# Nanobody designs against a Tsi6 family immunity protein

The target was a Tsi6 family immunity protein from Thalassolituus.

Target sequence: MSDYNEKYDLLVSSAVAALEELKKFENQGSSYPWVESIKNQIEFIKTHAENRKNPVKELGNGKTFNYGIVSSRNLTSPDEEVLKDKLDDVTENLQNVWDD

Starting nanobody, numbered sequentially like the target: QVQLVESGGGLVQAGGSLRLSCTASGRTFSIRRMAWFRQAPGKEREFLATVSWKGDWTYYMDSVKGRFTISRDKGKNTVYLQMDSLKPEDTAVYYCTALPRSDSGSIYWGQGTQVTVSS

The two are predicted to dock like this:
Amino acid sequence: MSDYNEKYDLLVSSAVAALEELKKFENQGSSYPWVESIKNQIEFIKTHAENRKNPVKELGNGKTFNYGIVSSRNLTSPDEEVLKDKLDDVTENLQNVWDD
Amino acid sequence: QVQLVESGGGLVQAGGSLRLSCTASGRTFSIRRMAWFRQAPGKEREFLATVSWKGDWTYYMDSVKGRFTISRDKGKNTVYLQMDSLKPEDTAVYYCTALPRSDSGSIYWGQGTQVTVSS
């Protein structure tokens, strides 16, 4: 019937993939604020998706995720395209649960 | 808009191997990701593994990590699930899914293929 649980499973998988890619930036010394900002947002998404809760609704009225903007400003080289693609996948999977 | 056809299921002895295939047709240019789920009798569908359409990253659930391998043949619009070291607990209907790029998001499902692992 509904793909409810499966959509959240796929969202968790995209969040995990993004977090694993972000480790490359954390393991390079002191963490940059923009890396921490993206990481915190994706961890928030992962945690709520694991509990089958819509992360956009859990963030609260009037609040939005901005990891897309932060990544566009900071991930500018071809070598960083993998992280951009994984963050885009998170965004697509968030849209799958948008109307929950 | 996207049709998925699984194949490769069947009966196999415990410890054996099977390779499942899933071929996508229709509006395949919109696909961003493919995945495998399974459903054993009386259980909810279980997510197993996923691969990006580019084939540049994969993710596995712990229950199958190290035993199952998801891969993609870019030339054939096909995703595979290689299943090794099969156990009776792997007996289920296996479903292929495709995740398109879209604002409203839809998951496309194949018809499923039966895998039966005998002791």

All structures and binding effects described here were computed from modelled complexes, not measured.

## 1. Ala35 to Tyr, Thr50 to Gln

With the starting nanobody as the reference, Ala35 in CDR1 became Tyr and Thr50 in CDR2 became Gln. They had only grazed the target's Leu10 and Ser13, respectively. The design was predicted to bind far more weakly and yielded no reliable model of the complex. One or both larger side chains may have lacked room against the target helix.

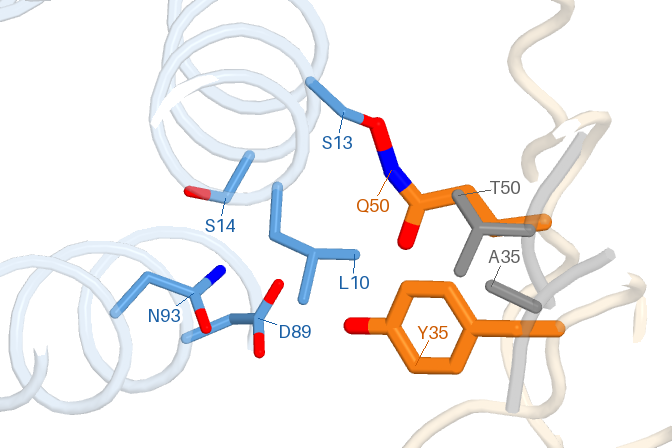
Ala35 to Tyr and Thr50 to Gln near target Leu10 and Ser13, with old side chains gray, new ones orange and target residues blue. These views use one predicted model apiece and draw its polar contacts as dashes; only those that persist from model to model count as bonds in the text.

## 2. Asp56 to Val, Ser102 to Val

Valine replaced both Asp56 in CDR2, which sat near the like-charged target Asp85, and Ser102 in CDR3, which brushed target Glu92 and Gln95. Predicted binding was weaker. Val56 hardly reached Asp85, and Val102 made no lasting contact. Removing a repulsion would ordinarily help, so the contacts did not explain the loss.

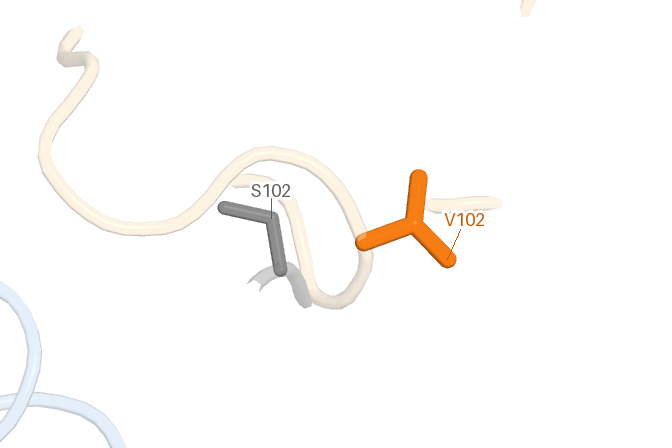
Ser102 to Val, with no target residue near enough to be drawn.

## 3. Thr50 to Ser, Leu99 to Met

Thr50, lightly touching target Ser13, was shortened to Ser, while Leu99 in CDR3, resting on target Leu10, became Met. The pair was predicted to bind much more weakly, and no dependable pose emerged. Both replacements removed a branched side chain, which may have loosened the fit, but their effects could not be separated.

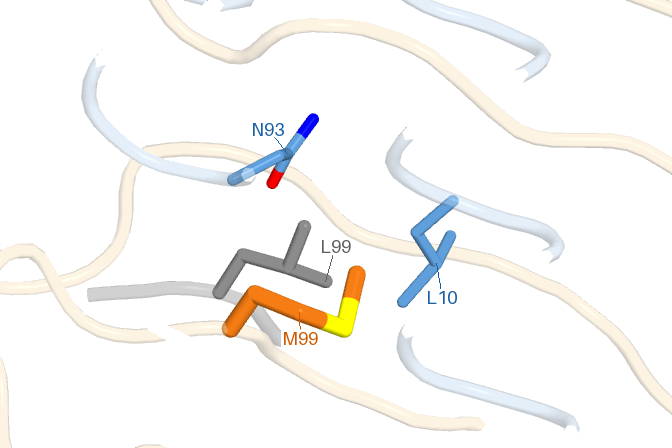
Leu99 to Met beside target Leu10 and Asn93.

## 4. Ser102 to Tyr, Ile107 to Leu

In CDR3, Ser102, at the edge of target Glu92 and Gln95, became Tyr, and Ile107, lying against target Lys7, became Leu. This design was predicted to bind more tightly and became the reference. Leu107 spread across target Asp3, Lys7 and Leu10, whereas Tyr102 only skimmed Glu92. The binder's Arg33 also gained a hydrogen bond to target Ser14. Broader packing by leucine was a plausible cause, though neither replacement was tested alone.

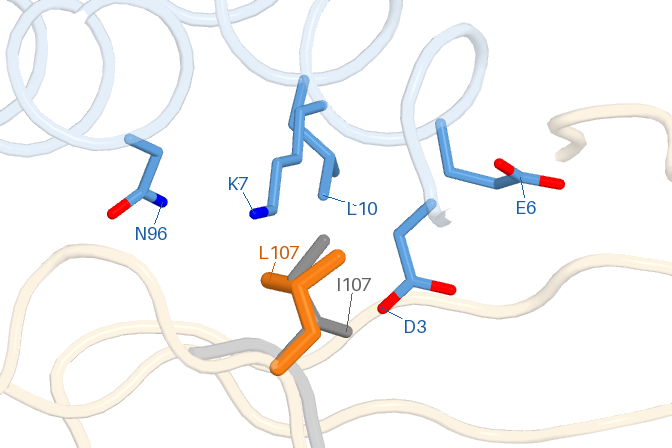
Ile107 to Leu among target Asp3, Glu6, Lys7 and Leu10.

## 5. Tyr102 to Ser, Gly105 to Tyr

Tyr102, in slight contact with target Glu92, returned to Ser. Gly105 in CDR3, hydrogen-bonded to target Lys7 through the backbone, became Tyr. The prediction was for weaker binding than the reference. Ser102 had no persistent contact, and Tyr105 kept the backbone bond without adding anything through its ring. The small contact changes left the cause unclear.

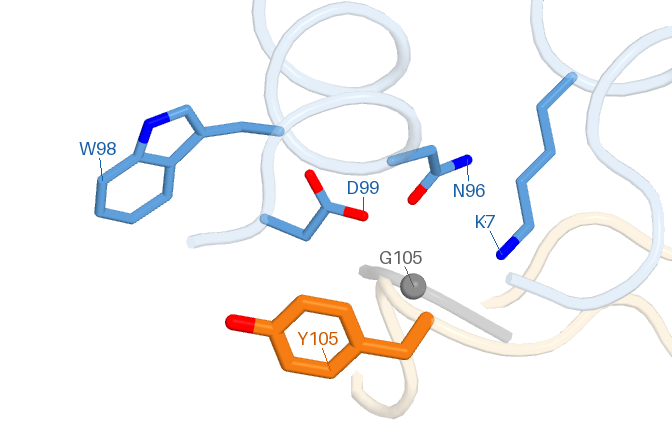
Gly105 to Tyr near target Lys7, Asn96, Trp98 and Asp99.

## 6. Arg32 to Leu, Ser104 to Lys, Gly105 to Asp

Arg32 in CDR1, which formed a salt bridge with target Asp89, lay against Glu92 and hydrogen-bonded to Asn93, became Leu. Ser104 in CDR3, grazing target Gln95, Asn96 and Asp99, became Lys, and Gly105, bonded to target Lys7, became Asp. Predicted binding was essentially unchanged, and the reference stayed.

Leu32 packed against Asp89 and Glu92, and Lys104 against Gln95. Asp105 made a backbone hydrogen bond with Asn96 but brought its charge near Asp99. Gains and losses may have cancelled.

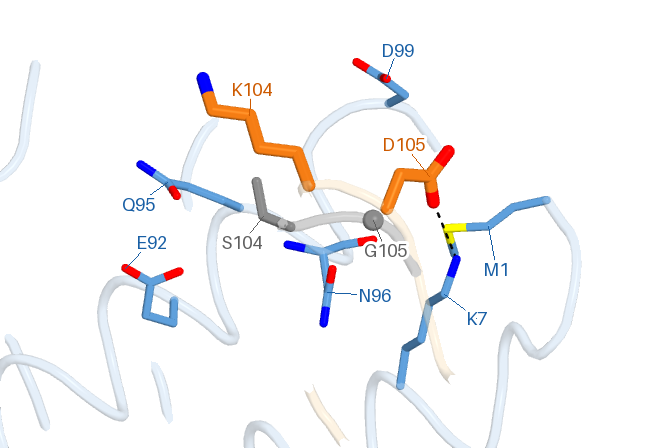
Gly105 to Asp and Ser104 to Lys near target Lys7, Gln95, Asn96 and Asp99.

## 7. Arg33 to Tyr, Tyr102 to Phe, Gly105 to Ala

Arg33 in CDR1 hydrogen-bonded to the target's Leu10 backbone, Ser13 and Ser14, and paired with Asp89. It became Tyr, while Tyr102, brushing target Glu92, became Phe and Gly105, bonded to target Lys7, became Ala. Much weaker binding was predicted, with no trustworthy placement on the target. Suspicion fell mainly on position 33, where a rigid ring was unlikely to reproduce arginine's polar network.

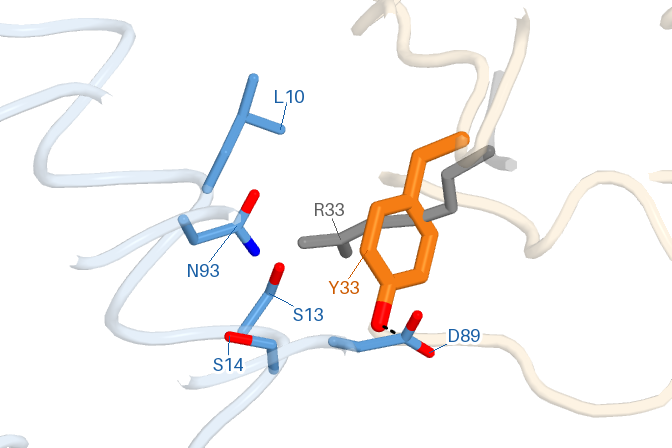
Arg33 to Tyr among target Leu10, Ser13, Ser14 and Asp89.

## 8. Arg33 to Lys, Gly105 to Gln

Arg33, linking target Leu10, Ser13 and Ser14 with Asp89, became Lys, and Gly105, with its backbone bond to target Lys7, became Gln. The design was predicted to bind far more weakly. Lys33 retained the Asp89 salt bridge but none of the hydrogen bonds, while Gln105 kept the Lys7 bond. Positive charge alone seemed insufficient at position 33, although Gln105 could have shared the blame.

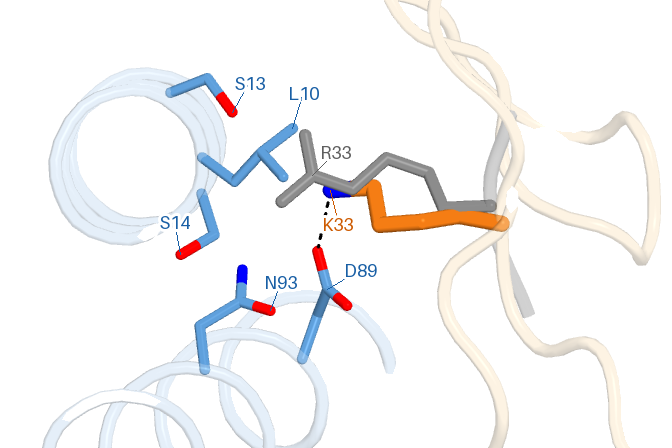
Arg33 to Lys among target Leu10, Ser13, Ser14 and Asp89.

## 9. Tyr59 to Arg, Tyr102 to Arg

Arginine replaced Tyr59 in CDR2, which covered target Ser13 and Val16, and Tyr102, which just reached target Glu92. Predicted binding fell sharply, and the complex could not be modelled with confidence. A charged, flexible side chain was probably a poor cover for the nonpolar Val16.

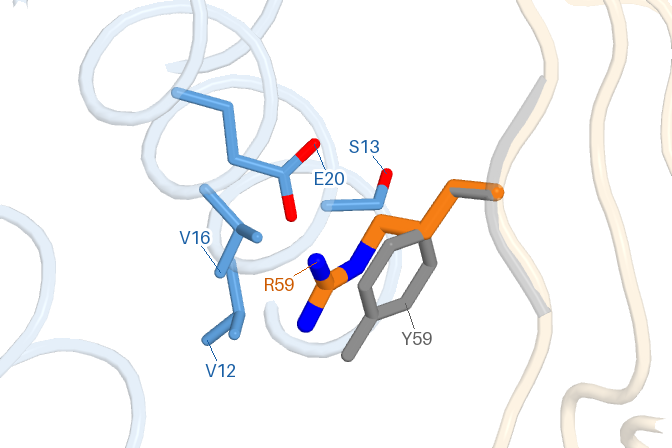
Tyr59 to Arg, overlaid on the earlier design's pose, near target Val12, Ser13, Val16 and Glu20.

## 10. Lys54 to Tyr, Tyr102 to Arg

Lys54 in CDR2, salt-bridged to target Asp85, became Tyr, and Tyr102, at the fringe of target Glu92, again became Arg. This pair was predicted to bind about as tightly as the reference, which was retained. Tyr54 lost touch with the target, Arg102 made a backbone hydrogen bond with Glu92, and the binder's Asp56 no longer sat near Asp85. That Arg102 was tolerated here pointed to Arg59 as the problem in design 9.

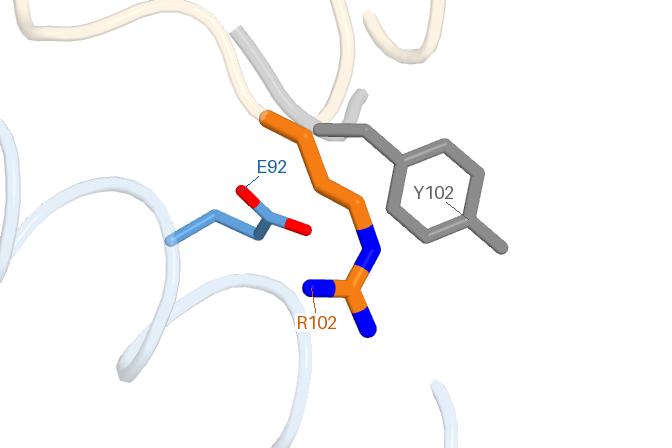
Tyr102 to Arg beside target Glu92.

## 11. Lys54 to Arg, Ser104 to Thr

Lys54, the partner of target Asp85, became Arg, and Ser104, loosely touching target Gln95, Asn96 and Asp99, became Thr. No real change in binding was predicted, so neither was kept. Arg54 found no stable partner, and Thr104 leaned on Gln95. Once more the salt bridge and the repulsion between the binder's Asp56 and Asp85 vanished together, perhaps offsetting each other.

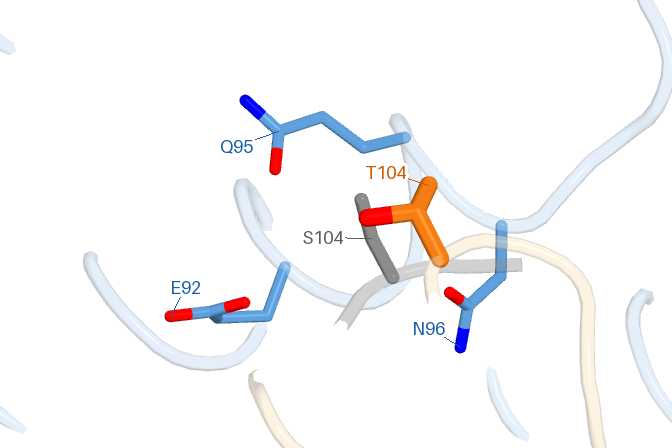
Ser104 to Thr near target Glu92, Gln95 and Asn96.

## 12. Arg33 to Gln, Ser104 to Arg

Arg33, bonded to target Leu10, Ser13, Ser14 and Asp89, became Gln. Ser104, marginally in contact with target Gln95, Asn96 and Asp99, became Arg. Tighter binding was predicted, making this the new reference.

Gln33 hydrogen-bonded to Ser13 and Asn93, and Arg104 formed a salt bridge with Asp99. In the binder's framework, Phe37 gained packing against target Asp9. Glutamine gave up the charge but, unlike lysine, kept the link to Ser13, which may have let the new salt bridge yield a net gain.

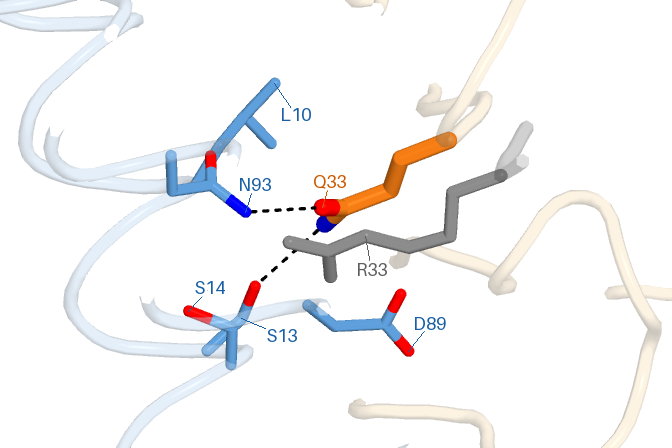
Arg33 to Gln among target Leu10, Ser13, Asp89 and Asn93.

## 13. Arg32 to His, Trp57 to Gln

Arg32, paired with target Asp89 and resting on Glu92, became His. Trp57 in CDR2, which spanned target Ser13, Ser14, Ala17, Lys86 and Asp89 and hydrogen-bonded to the last, became Gln. The design was predicted to bind more weakly. His32 kept only Glu92 and Gln57 only Lys86, while the binder's Gln33 lost its bond to Ser13. Losing the broad indole surface probably mattered, alongside the Arg32 salt bridge.

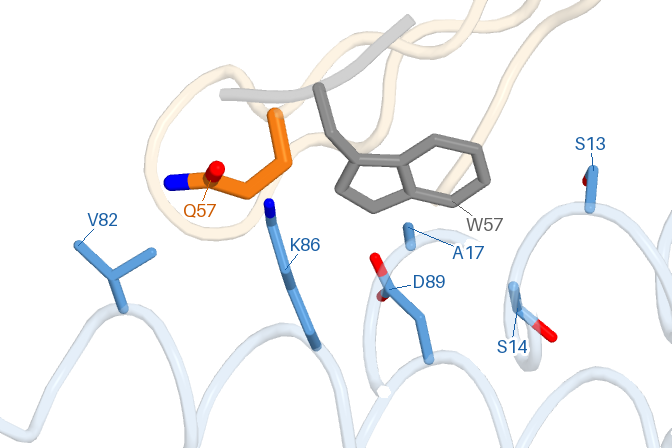
Trp57 to Gln among target Ser13, Ser14, Ala17, Lys86 and Asp89.

## 14. Tyr59 to Ile, Arg101 to Lys

Tyr59, lying over target Ser13 and Val16, became Ile, and Arg101 in CDR3, skirting target Glu92, became Lys. Predicted binding stayed roughly level, and the reference stood. Ile59 covered the same residues plus target Ala17, while Lys101 remained peripheral. Together with design 9, this suggested that position 59 needed nonpolar surface but not necessarily a ring.

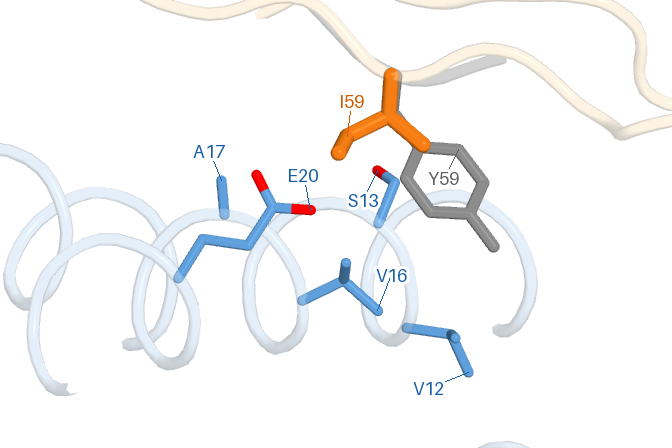
Tyr59 to Ile near target Ser13, Val16 and Ala17.

## 15. Ser52 to Arg, Trp57 to Gln

Ser52 in CDR2, in faint contact with target Asp89, became Arg, and Trp57, stretching from target Ser13 and Ala17 to Lys86 and Asp89, again became Gln. This combination was predicted to bind much more weakly. Gln57 reached only Lys86. Arg52 formed a salt bridge with Asp89, but the binder's Arg32 lost its own, and Gln33 lost its hydrogen bonds. The new arginine seemed to displace existing interactions without making up for the tryptophan.

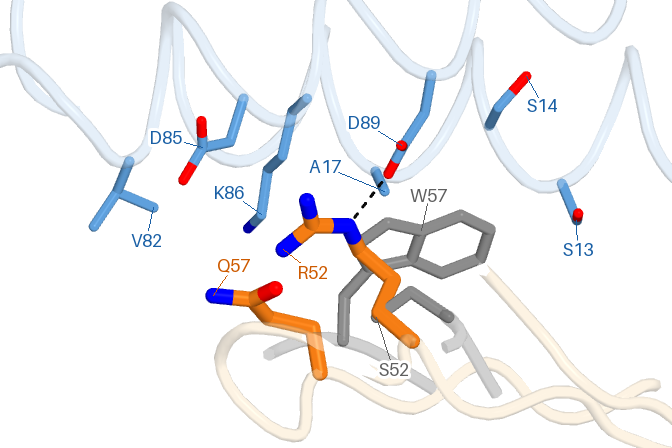
Trp57 to Gln and Ser52 to Arg near target Ala17, Asp85, Lys86 and Asp89.

## 16. Trp57 to Glu, Arg104 to Thr

Trp57, with its wide footprint around target Ala17, Lys86 and Asp89, became Glu, and Arg104, salt-bridged to target Asp99, became Thr. The computed result was far weaker binding. Glu57 touched only Lys86, without forming a salt bridge, and Thr104 settled against target Gln95. The design probably suffered from both lost packing and a more negative charge facing an acidic surface.

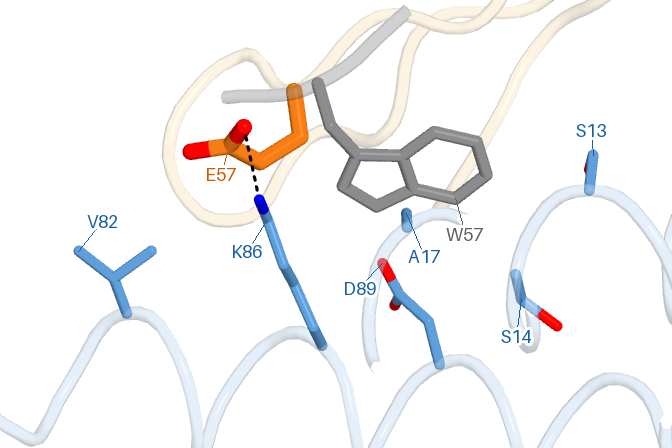
Trp57 to Glu among target Ser13, Ala17, Lys86 and Asp89.

## 17. Arg32 to Tyr, Gln33 to Arg, Arg104 to Ser

Arg32, contacting target Asp89 and Glu92, became Tyr. Gln33, hydrogen-bonded to target Ser13 and Asn93, reverted to Arg, and Arg104, paired with target Asp99, reverted to Ser. The design was predicted to bind far more weakly.

Arg33 recovered its old network, and Tyr32 packed against Asp89 and Glu92 and bonded to Asn93, but the salt bridges from positions 32 and 104 were gone. This was design 4 with Tyr32 added, so undoing design 12 likely explained part of the drop, with tyrosine possibly adding to it.

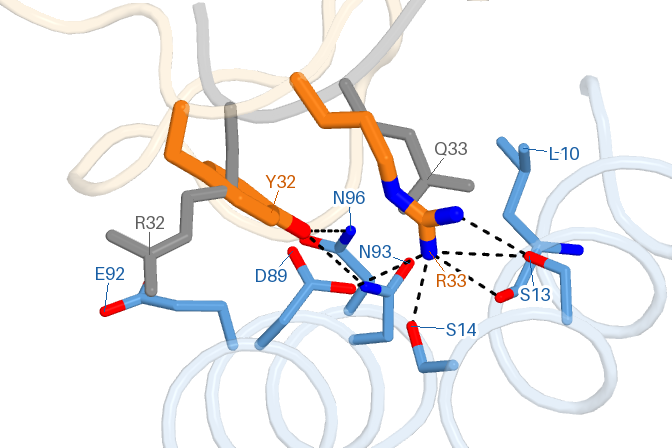
Gln33 to Arg and Arg32 to Tyr near target Ser13, Asp89, Glu92 and Asn93.

## 18. Asp56 to Gly, Pro100 to Val, Asp103 to Leu

Asp56, close to the like charges of target Asp85 and Asp89, became Gly. In CDR3, Pro100 became Val and Asp103 became Leu, both having just brushed target Asn96. The design was predicted to bind more tightly and took over as the reference.

Gly56 and Val100 made no sustained contact, and Leu103 only grazed Asn96. Elsewhere, the binder's Gln33 packed against target Leu10, Lys54 against Asp85, and Gly105 gained a backbone-to-backbone hydrogen bond with Asn96. Reduced repulsion and a resettled CDR3 were plausible causes, though design 2 had shown that removing Asp56 did not guarantee a gain.

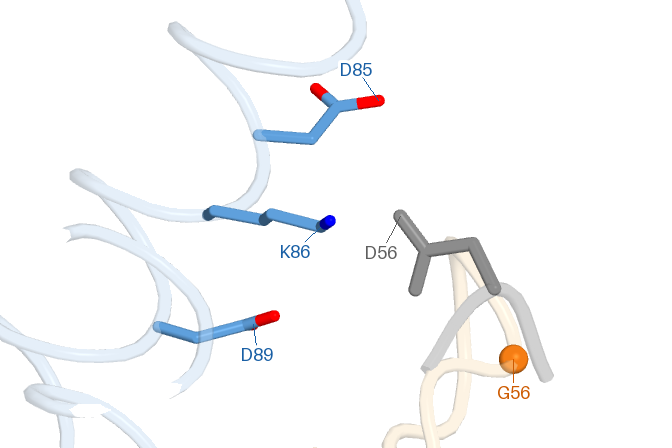
Asp56 to Gly near target Asp85, Lys86 and Asp89.

## 19. Gln33 to Tyr, Leu107 to Ala

Gln33, resting on target Leu10 and bonded to Ser13 and Asn93, became Tyr. Leu107, covering target Glu6, Lys7 and Leu10 with a backbone bond to Asp3, became Ala. Predicted binding was much weaker, with no credible pose. As in design 7, tyrosine may not have fitted at position 33, and alanine was probably too small to preserve the packing at 107.

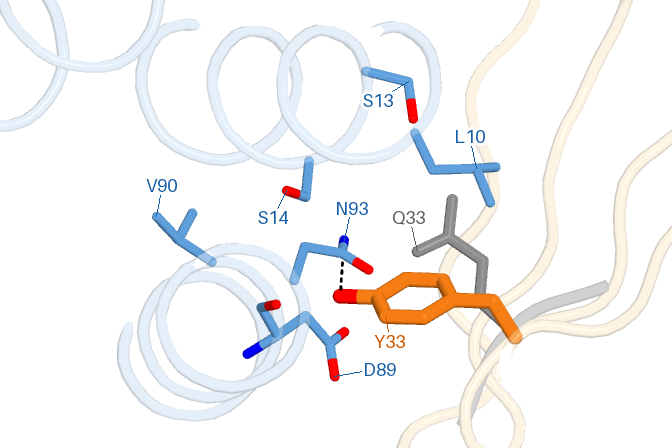
Gln33 to Tyr among target Leu10, Ser13, Asp89 and Asn93.

## What the predictions favored

Design 18 was the best overall, with a confidently modelled interface and far tighter predicted binding than the start. It carried Gln33, Gly56, Val100, Tyr102, Leu103, Arg104 and Leu107.

Final sequence: QVQLVESGGGLVQAGGSLRLSCTASGRTFSIRQMAWFRQAPGKEREFLATVSWKGGWTYYMDSVKGRFTISRDKGKNTVYLQMDSLKPEDTAVYYCTALVRYLRGSLYWGQGTQVTVSS

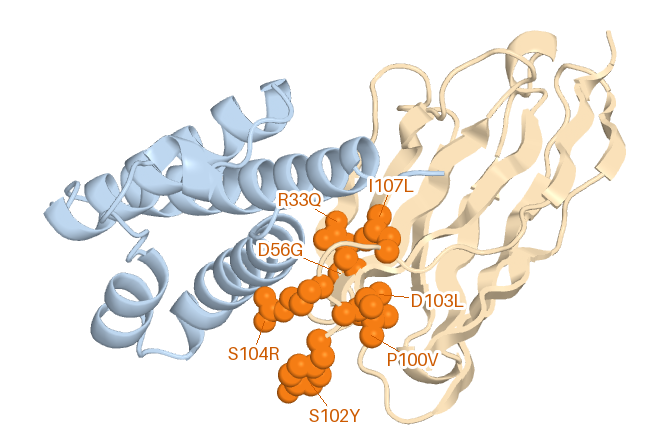
The final complex, with the target pale blue, the binder pale orange and side chains that differ from the start as orange spheres.

The predictions favored broad coverage of the target helix running from Glu6 to Ala17. The binder's Leu107 and framework Phe37 and Phe47 gathered around target Leu10, while framework Arg45 and Trp109, never varied, engaged the target's N-terminal end. Position 57 was best served by tryptophan, reaching across to target Lys86 and Asp89, and position 59 by a nonpolar cover for target Val16, either Tyr or Ile. Position 33 suited a flexible hydrogen-bonding residue, with Gln linking target Ser13 and Asn93.

Facing the target's acidic stretch from Asp85 to Asp99, the predictions generally favored neutral or basic side chains. In the final model, the binder's Lys54 paired with Asp85 and Arg101 with Glu92, while Leu99 and the backbone of Gly105 and Ser106 met Asn96. Individual salt bridges seemed less dependable than packing: Lys54 was replaceable, and those seen earlier from Arg32 and Arg104 were not among the final model's main contacts.

The replacements to avoid, as far as combined changes could show, were enlarging binder positions 35 and 50 together, Tyr or Lys at 33, Arg at 52 or 59, Gln or Glu at 57, and shrinking Leu107.